# Mutations in a minibinder against a Lewinellaceae phosphohistidine phosphatase

The target was a phosphohistidine phosphatase from Lewinellaceae.

Target sequence: MKQVYFVRHAKSSWADPNLKDHDRPLNSRGKRDAPDMAARLAKSGLKVDGILTSSAKRTRQTAKVFAEAFGLGKDRILKEKQLYHAGPRTIEKCVRQLPDDWNTVLVFGHNPGYTEVANHLRNDDYIGNVPTCGIVGSELKVKKWSDWEMARAQRSAYYYPKQKK

Starting binder sequence: RNKIYIRLKLANDNGKLYEMEYIIEFKRPVSESMLDDEDDVADLFLYAVRQTGDPEMEELLDKYLQKAKKKNPSKFLKTFGFFDIRFLD

Predicted complex (target, then binder):
Amino acid sequence: MKQVYFVRHAKSSWADPNLKDHDRPLNSRGKRDAPDMAARLAKSGLKVDGILTSSAKRTRQTAKVFAEAFGLGKDRILKEKQLYHAGPRTIEKCVRQLPDDWNTVLVFGHNPGYTEVANHLRNDDYIGNVPTCGIVGSELKVKKWSDWEMARAQRSAYYYPKQKK
Amino acid sequence: RNKIYIRLKLANDNGKLYEMEYIIEFKRPVSESMLDDEDDVADLFLYAVRQTGDPEMEELLDKYLQKAKKKNPSKFLKTFGFFDIRFLD
């Protein structure tokens, strides 16, 4: 069983107009939402083996909060430049290259690709927009990541910051 | 509505023009509010440019986003004639 939780980065800051998009950090809302969402996911009893993140600062900051919540060290966090504003095909390629001894992985990225991911996974109902710090869970019964296919994976969870519990 | 049209017309410091058009076609309808949030609009433009694989266009777009943010942070992309973004019917 391979599980992937796609996490859109938490809300980012536009306060410094001299920063490139790649380097924009989280804002105060994002700094509150990230630990709240990490705690919500951790309450499910999920065991996380590793993290894959886009190279953007906002995704790396979000991933660090989740890594701390799941007790993951730096050796369990991979950066991938190709995930920066990636579409679903590129996201799938990155997932298929994950270490096979990782069975449950969090993958941090960006819209609109993550809204596409949510709707390319098998599901009975579509999602109009995955908001910042939204989490889309998926599962597929395969042994190797090279056998992972987005169209075959079942969407298993959807959480977002304004969702009522 | 599952198609978003994007057009950019950007100039470098020497006045050389870079222009692109792109249609993002989503598998399913997306919320119209996606064009109301500055993070989503910037993401849509950056996504579109990265699909073309032109790093010079990407750098120019990044400069224009910074410039637009300084002038009007809440409406910066809708107030410049350099950008066009809208749903296709």

All structures and binding effects described here were predicted by computation, and none was measured.

## Met34 to Tyr

The first candidate changed the binder's Met34, which lay against target Asn129, to Tyr. Predicted binding was essentially unchanged, and the starting sequence remained the working design. Tyrosine also rested on Asn129, so the aromatic ring apparently added little.

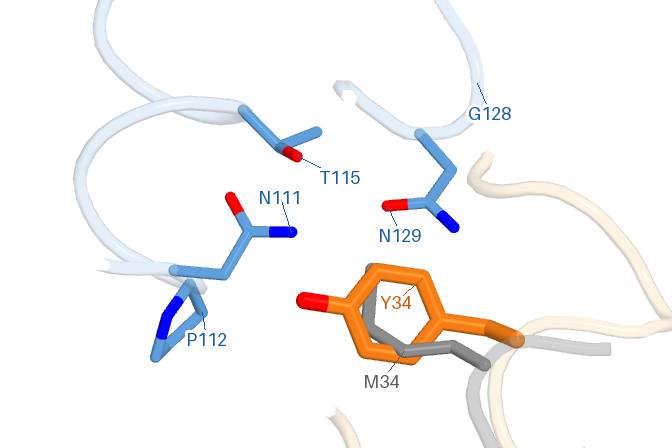
Met34 to Tyr near target Asn111, Pro112, Thr115, Gly128 and Asn129, with the old side chain gray, the new one orange and target residues blue. Here and below, any dashes link polar atoms that lie close in one sampled model; some don't hold up in repeat predictions, and the text doesn't count them.

## Lys27 to Val

Binder Lys27, a loop residue that touched target His120 and hydrogen-bonded through its backbone to Glu116, became Val. The mutation was predicted to be harmless but gave no advantage, and was not kept. Valine preserved these contacts and added target Asn119, suggesting that the positive charge was dispensable.

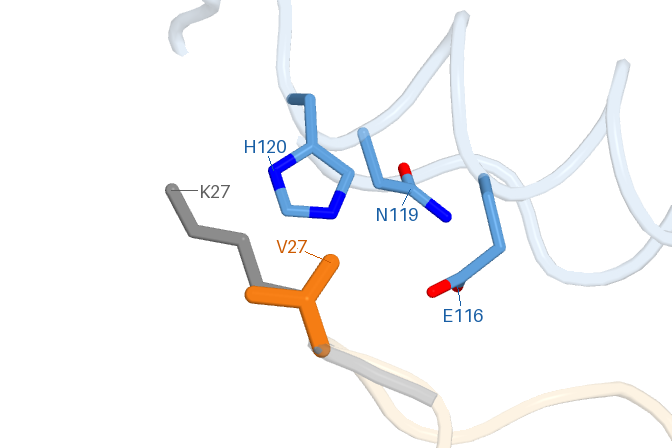
Lys27 to Val, with target Glu116, Asn119 and His120.

## Ser31 to Leu

Leucine replaced binder Ser31, which touched target Gly128 and shared a backbone-to-backbone hydrogen bond with it. By the model, this candidate was about as likely to bind as the working design, which stood. Leucine retained the contacts and reached target Asn129. A bond between backbones does not directly involve the side chain, which may explain the tolerance.

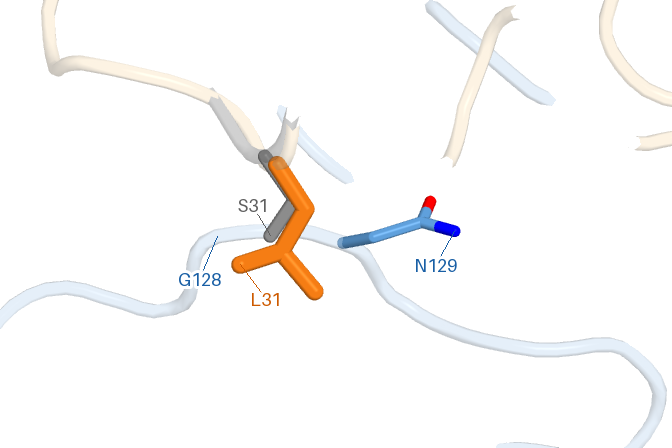
Ser31 to Leu, with target Gly128 and Asn129.

## Lys69 to Val

In the binder's third helix, Lys69 leaned on target Trp14 and was mutated to Val. This was predicted to strengthen binding, and the candidate became the working design. Valine contacted target Pro17 as well as Trp14. A compact hydrophobic side chain probably suited these largely nonpolar rings better than a long, charged one.

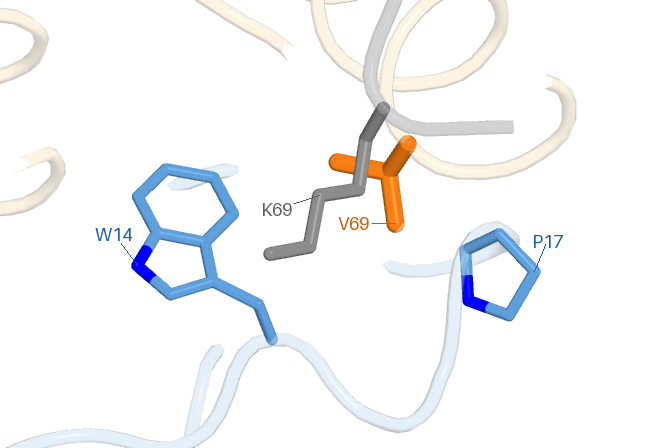
Lys69 to Val, with target Trp14 and Pro17.

## Ala42 to Ile

Ala42, in the binder's second helix, also touched target Trp14 and was enlarged to Ile. The computed effect was neutral, so alanine stayed. Isoleucine met the same tryptophan and found no new partner for its extra bulk.

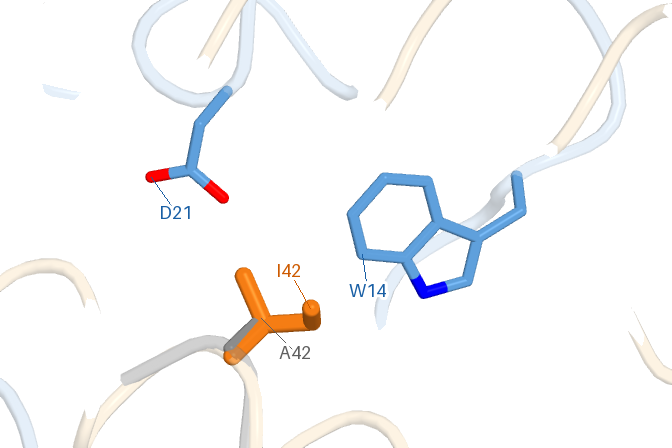
Ala42 to Ile, with target Trp14 and Asp21.

## Asp43 to Thr

Binder Asp43 formed salt bridges with target Arg8 and Arg58 and lay against His85. Its mutation to Thr was computed to be favorable and joined Val69 in the working design.

Threonine gave up those contacts and settled against target Asn111. Elsewhere, binder Ser33 gained a hydrogen bond to target Asn129 and Met34 reached Pro112, while binder Asp40 lost its links to Arg8 and Asn129. Salt bridges may not repay the cost of stripping water from a charged group, and target Asp21 had been close to Asp43 in the starting model. A small, neutral residue plausibly fitted these mixed charges better.

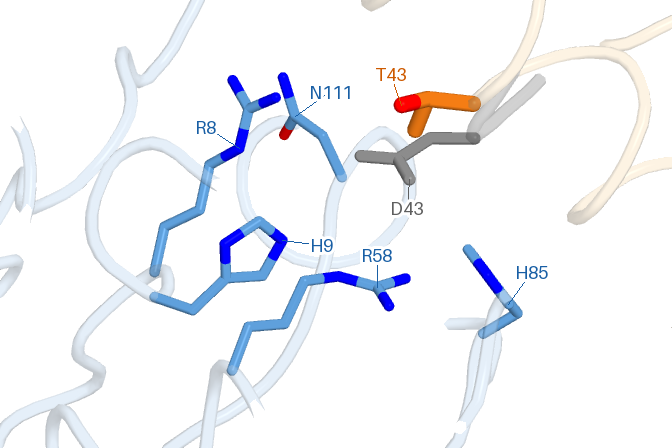
Asp43 to Thr, with target Arg8, His9, Arg58, His85 and Asn111.

## Arg28 to Leu

The binder's loop residue Arg28, resting on target Asn119 and Tyr126, was exchanged for Leu. The model rated this candidate less likely to bind, and it was dropped. Leucine touched the same residues, so the local contacts did not explain the decline. Arginine's polar end may be better suited to this fairly polar surface.

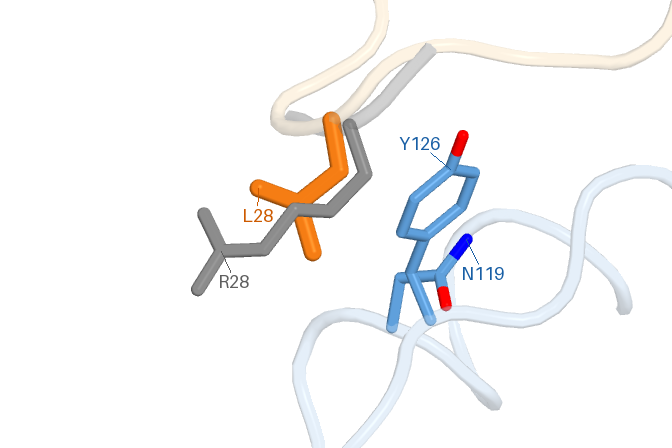
Arg28 to Leu, with target Asn119 and Tyr126.

## Tyr47 to Trp

Binder Tyr47 covered target Ala86, Gly87 and Pro112 before its mutation to Trp. The change was predicted to destabilize the complex severely and was rejected. Tryptophan kept these partners and added target His85, but binder Gln51 lost its hydrogen bond to the His85 backbone, and Ser33 and Met34 lost their recently gained contacts. The larger ring may have pushed the binder out of its close fit.

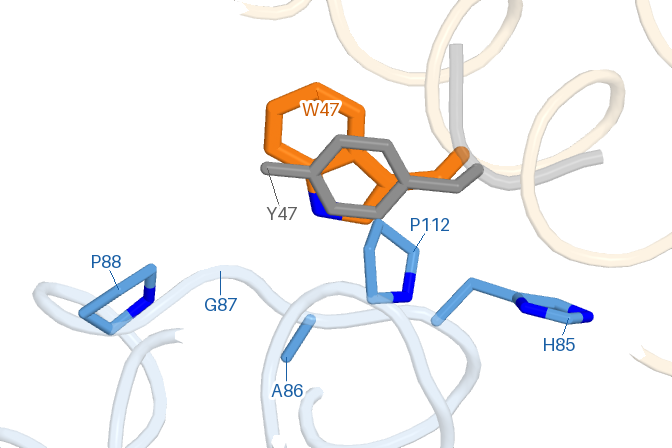
Tyr47 to Trp, with target His85, Ala86, Gly87, Pro88 and Pro112.

## Thr43 to Arg

Binder Thr43, in contact with target Asn111, was changed to Arg. This was computed to be highly unfavorable, and threonine was retained. On the target, arginine formed a salt bridge with Asp21, hydrogen-bonded to Ser12 and touched Trp14 and His85, but also approached Arg24 and Arg58. Binder Asp39 lost its salt bridge to Arg24. Repulsion and crowding probably outweighed the new contacts, consistent with a site that prefers a small, uncharged residue.

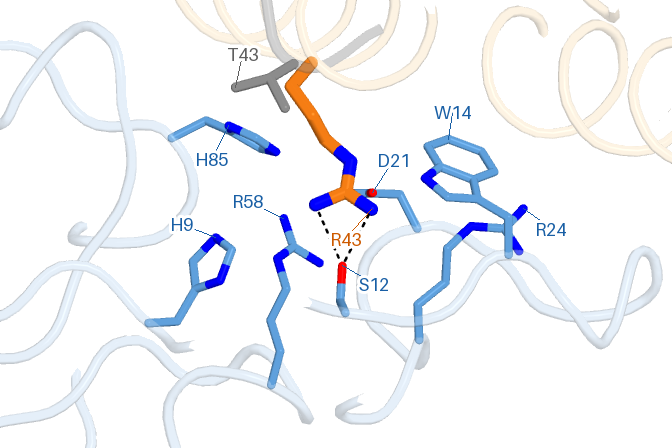
Thr43 to Arg, with target His9, Ser12, Trp14, Asp21, Arg24, Arg58 and His85.

## Phe76 to Tyr

Mutation to Tyr added a hydroxyl to binder Phe76, a loop residue lying against target Trp14. It was predicted to weaken binding greatly, so phenylalanine stayed. Tyrosine made no persistent contact with the target, and binder Ser33, Met34 and Gln51 also lost contacts. The hydroxyl may have been hard to accommodate in a nonpolar setting, displacing the ring.

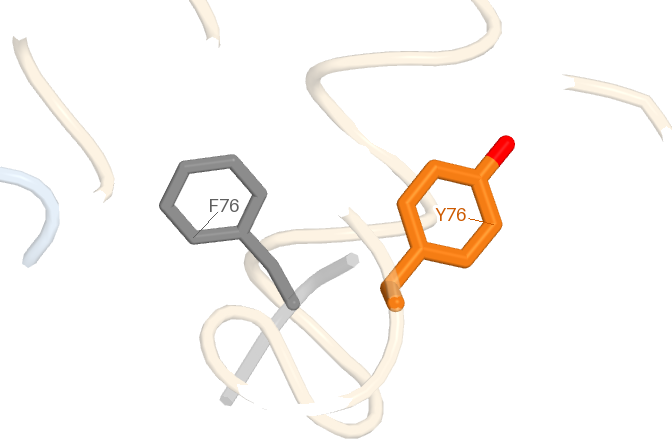
Phe76 to Tyr, with the old binder laid onto the new pose and no target residue near enough to be drawn.

## Leu65 to Met

Binder Leu65, another neighbor of target Trp14, became Met. The mutation was predicted to be harmful and was not carried forward. Methionine still touched Trp14, but binder Asp39 no longer packed against that ring. Branched leucine may support the tryptophan more firmly than flexible methionine does.

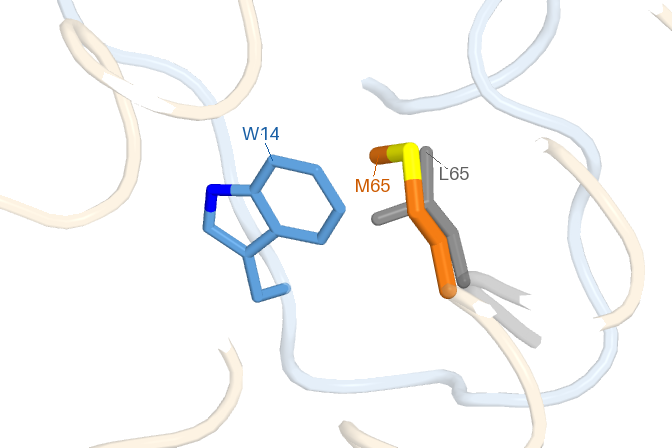
Leu65 to Met, with target Trp14.

## Leu44 to Ile

Isoleucine was substituted for binder Leu44, which contacted target Pro112. The predicted stability of the complex hardly moved, leaving the working design as it was. Isoleucine maintained the contact, and binder Tyr47 gained a hydrogen bond to target Glu116. Either hydrophobic isomer seemed adequate beside the proline.

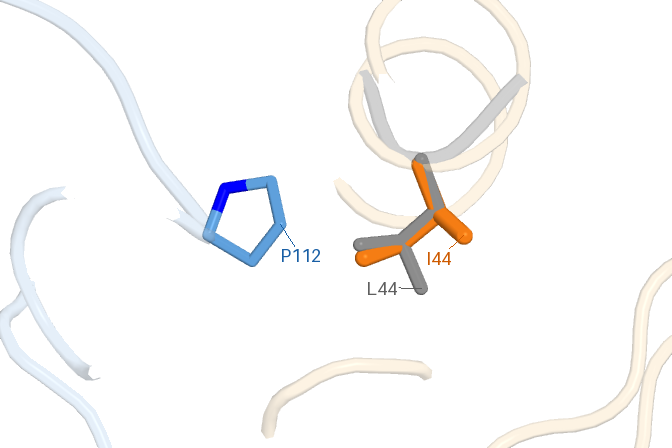
Leu44 to Ile, with target Pro112.

## Lys27 to Arg

Binder Lys27, with its His120 contact and backbone hydrogen bond to target Glu116, was next mutated to Arg. The result was computed to be neutral, and lysine remained. Arginine still touched His120 but lacked the hydrogen bond, which therefore appeared not to be essential.

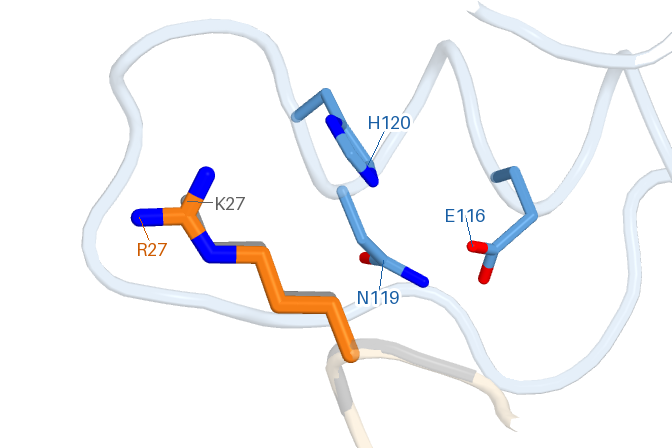
Lys27 to Arg, with target Glu116, Asn119 and His120.

## Asp37 to Glu

Binder Asp37, salt-bridged to target Lys11, was lengthened to Glu. This was predicted to be neither helpful nor harmful and was not adopted. The bridge persisted, presumably because the binder loop and the flexible lysine could absorb the extra length.

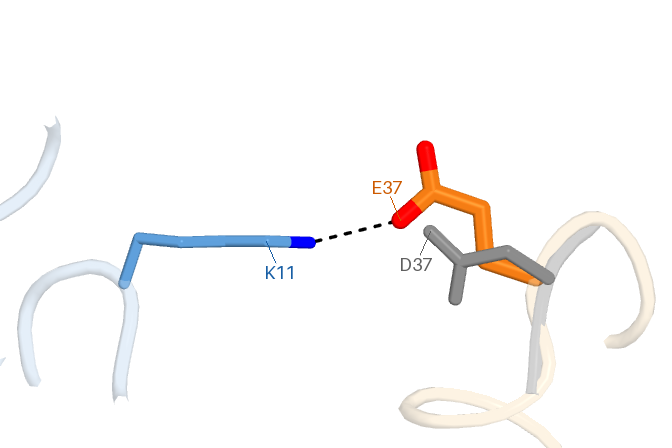
Asp37 to Glu, with target Lys11.

## Lys27 to Leu

This candidate placed Leu at binder Lys27, beside target Glu116 and His120. It was much less likely to bind, by the model, and was discarded. Leucine kept lysine's contacts, while binder Met34, Gln51 and Leu65 lost their hold on target Pro112, His85 and Trp14, respectively. The local contacts did not explain so large a decline. Nor did loss of charge alone, since valine had been tolerated, albeit in the starting design.

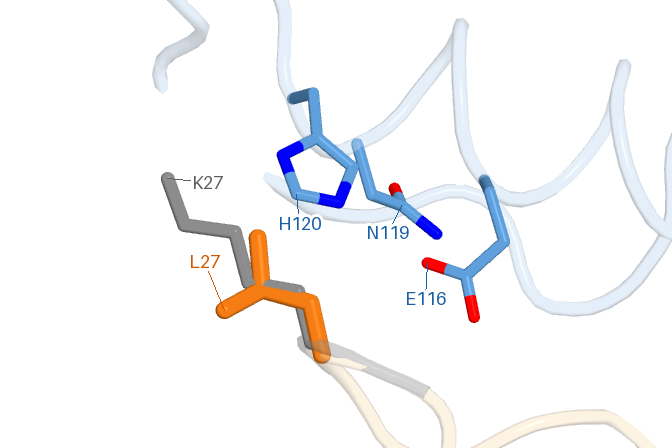
Lys27 to Leu, with target Glu116, Asn119 and His120.

## Gln66 to Ser

Binder Gln66 touched target Pro17 and Leu19 and hydrogen-bonded to the backbone of Asn18 and Leu19. Shortening it to Ser was predicted to weaken binding, and glutamine was kept. Serine contacted Trp14 and Pro17 but lost the hydrogen bonds, and binder Val69 parted from Pro17. Serine was probably too short to reach the backbone of this target loop.

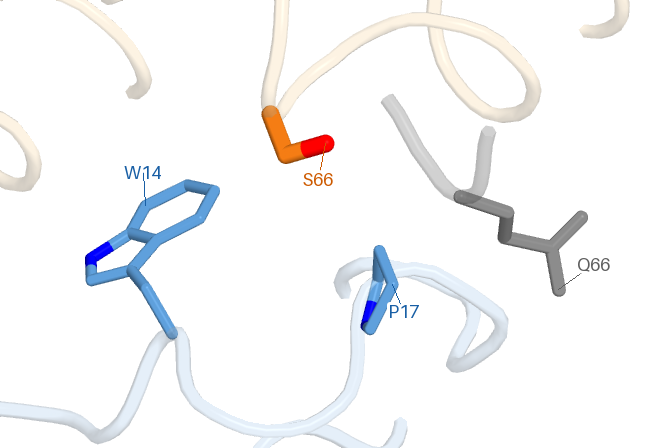
Gln66 to Ser, with target Trp14 and Pro17 and the old binder laid onto the new pose.

## The final design and the target's preferences

The best design combined Lys69 to Val with Asp43 to Thr. It was far more likely to bind than the starting design, by the model, and its interface was predicted with confidence.

Final binder sequence: RNKIYIRLKLANDNGKLYEMEYIIEFKRPVSESMLDDEDDVATLFLYAVRQTGDPEMEELLDKYLQKAVKKNPSKFLKTFGFFDIRFLD

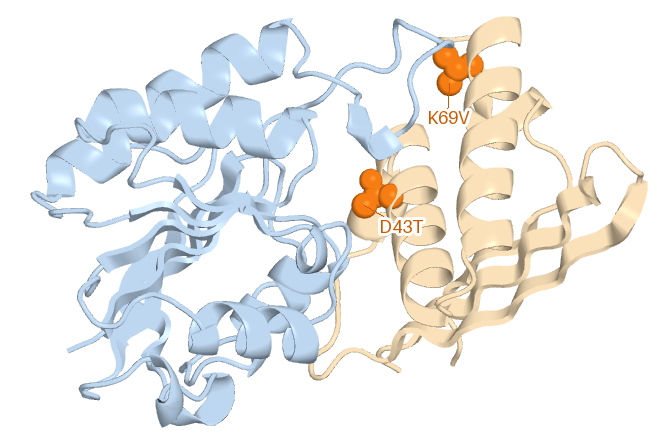
The final complex, with the target pale blue, the binder pale orange and side chains that differ from the start as orange spheres.

The predictions favored nonpolar side chains around target Trp14, supplied by binder Ala42, Leu65, Val69 and Phe76, and a small, neutral residue at binder position 43. They also favored Tyr47 over a larger ring against target Ala86, Gly87 and Pro112, a glutamine at position 66 long enough to reach the Asn18 and Leu19 backbone, and Arg28 beside target Tyr126. Position 37 accepted either acidic residue opposite target Lys11, and position 44 either leucine or isoleucine. Binder Asp39, Leu46, Arg50, Gln51 and Asp62 also contacted the target but were not varied.

The predictions argued against charge at position 43, a hydroxyl on Phe76, methionine at 65, and leucine at 27 or 28. Extra bulk at positions 31, 34 and 42 brought no computed benefit, and added contacts alone were a poor guide to predicted binding.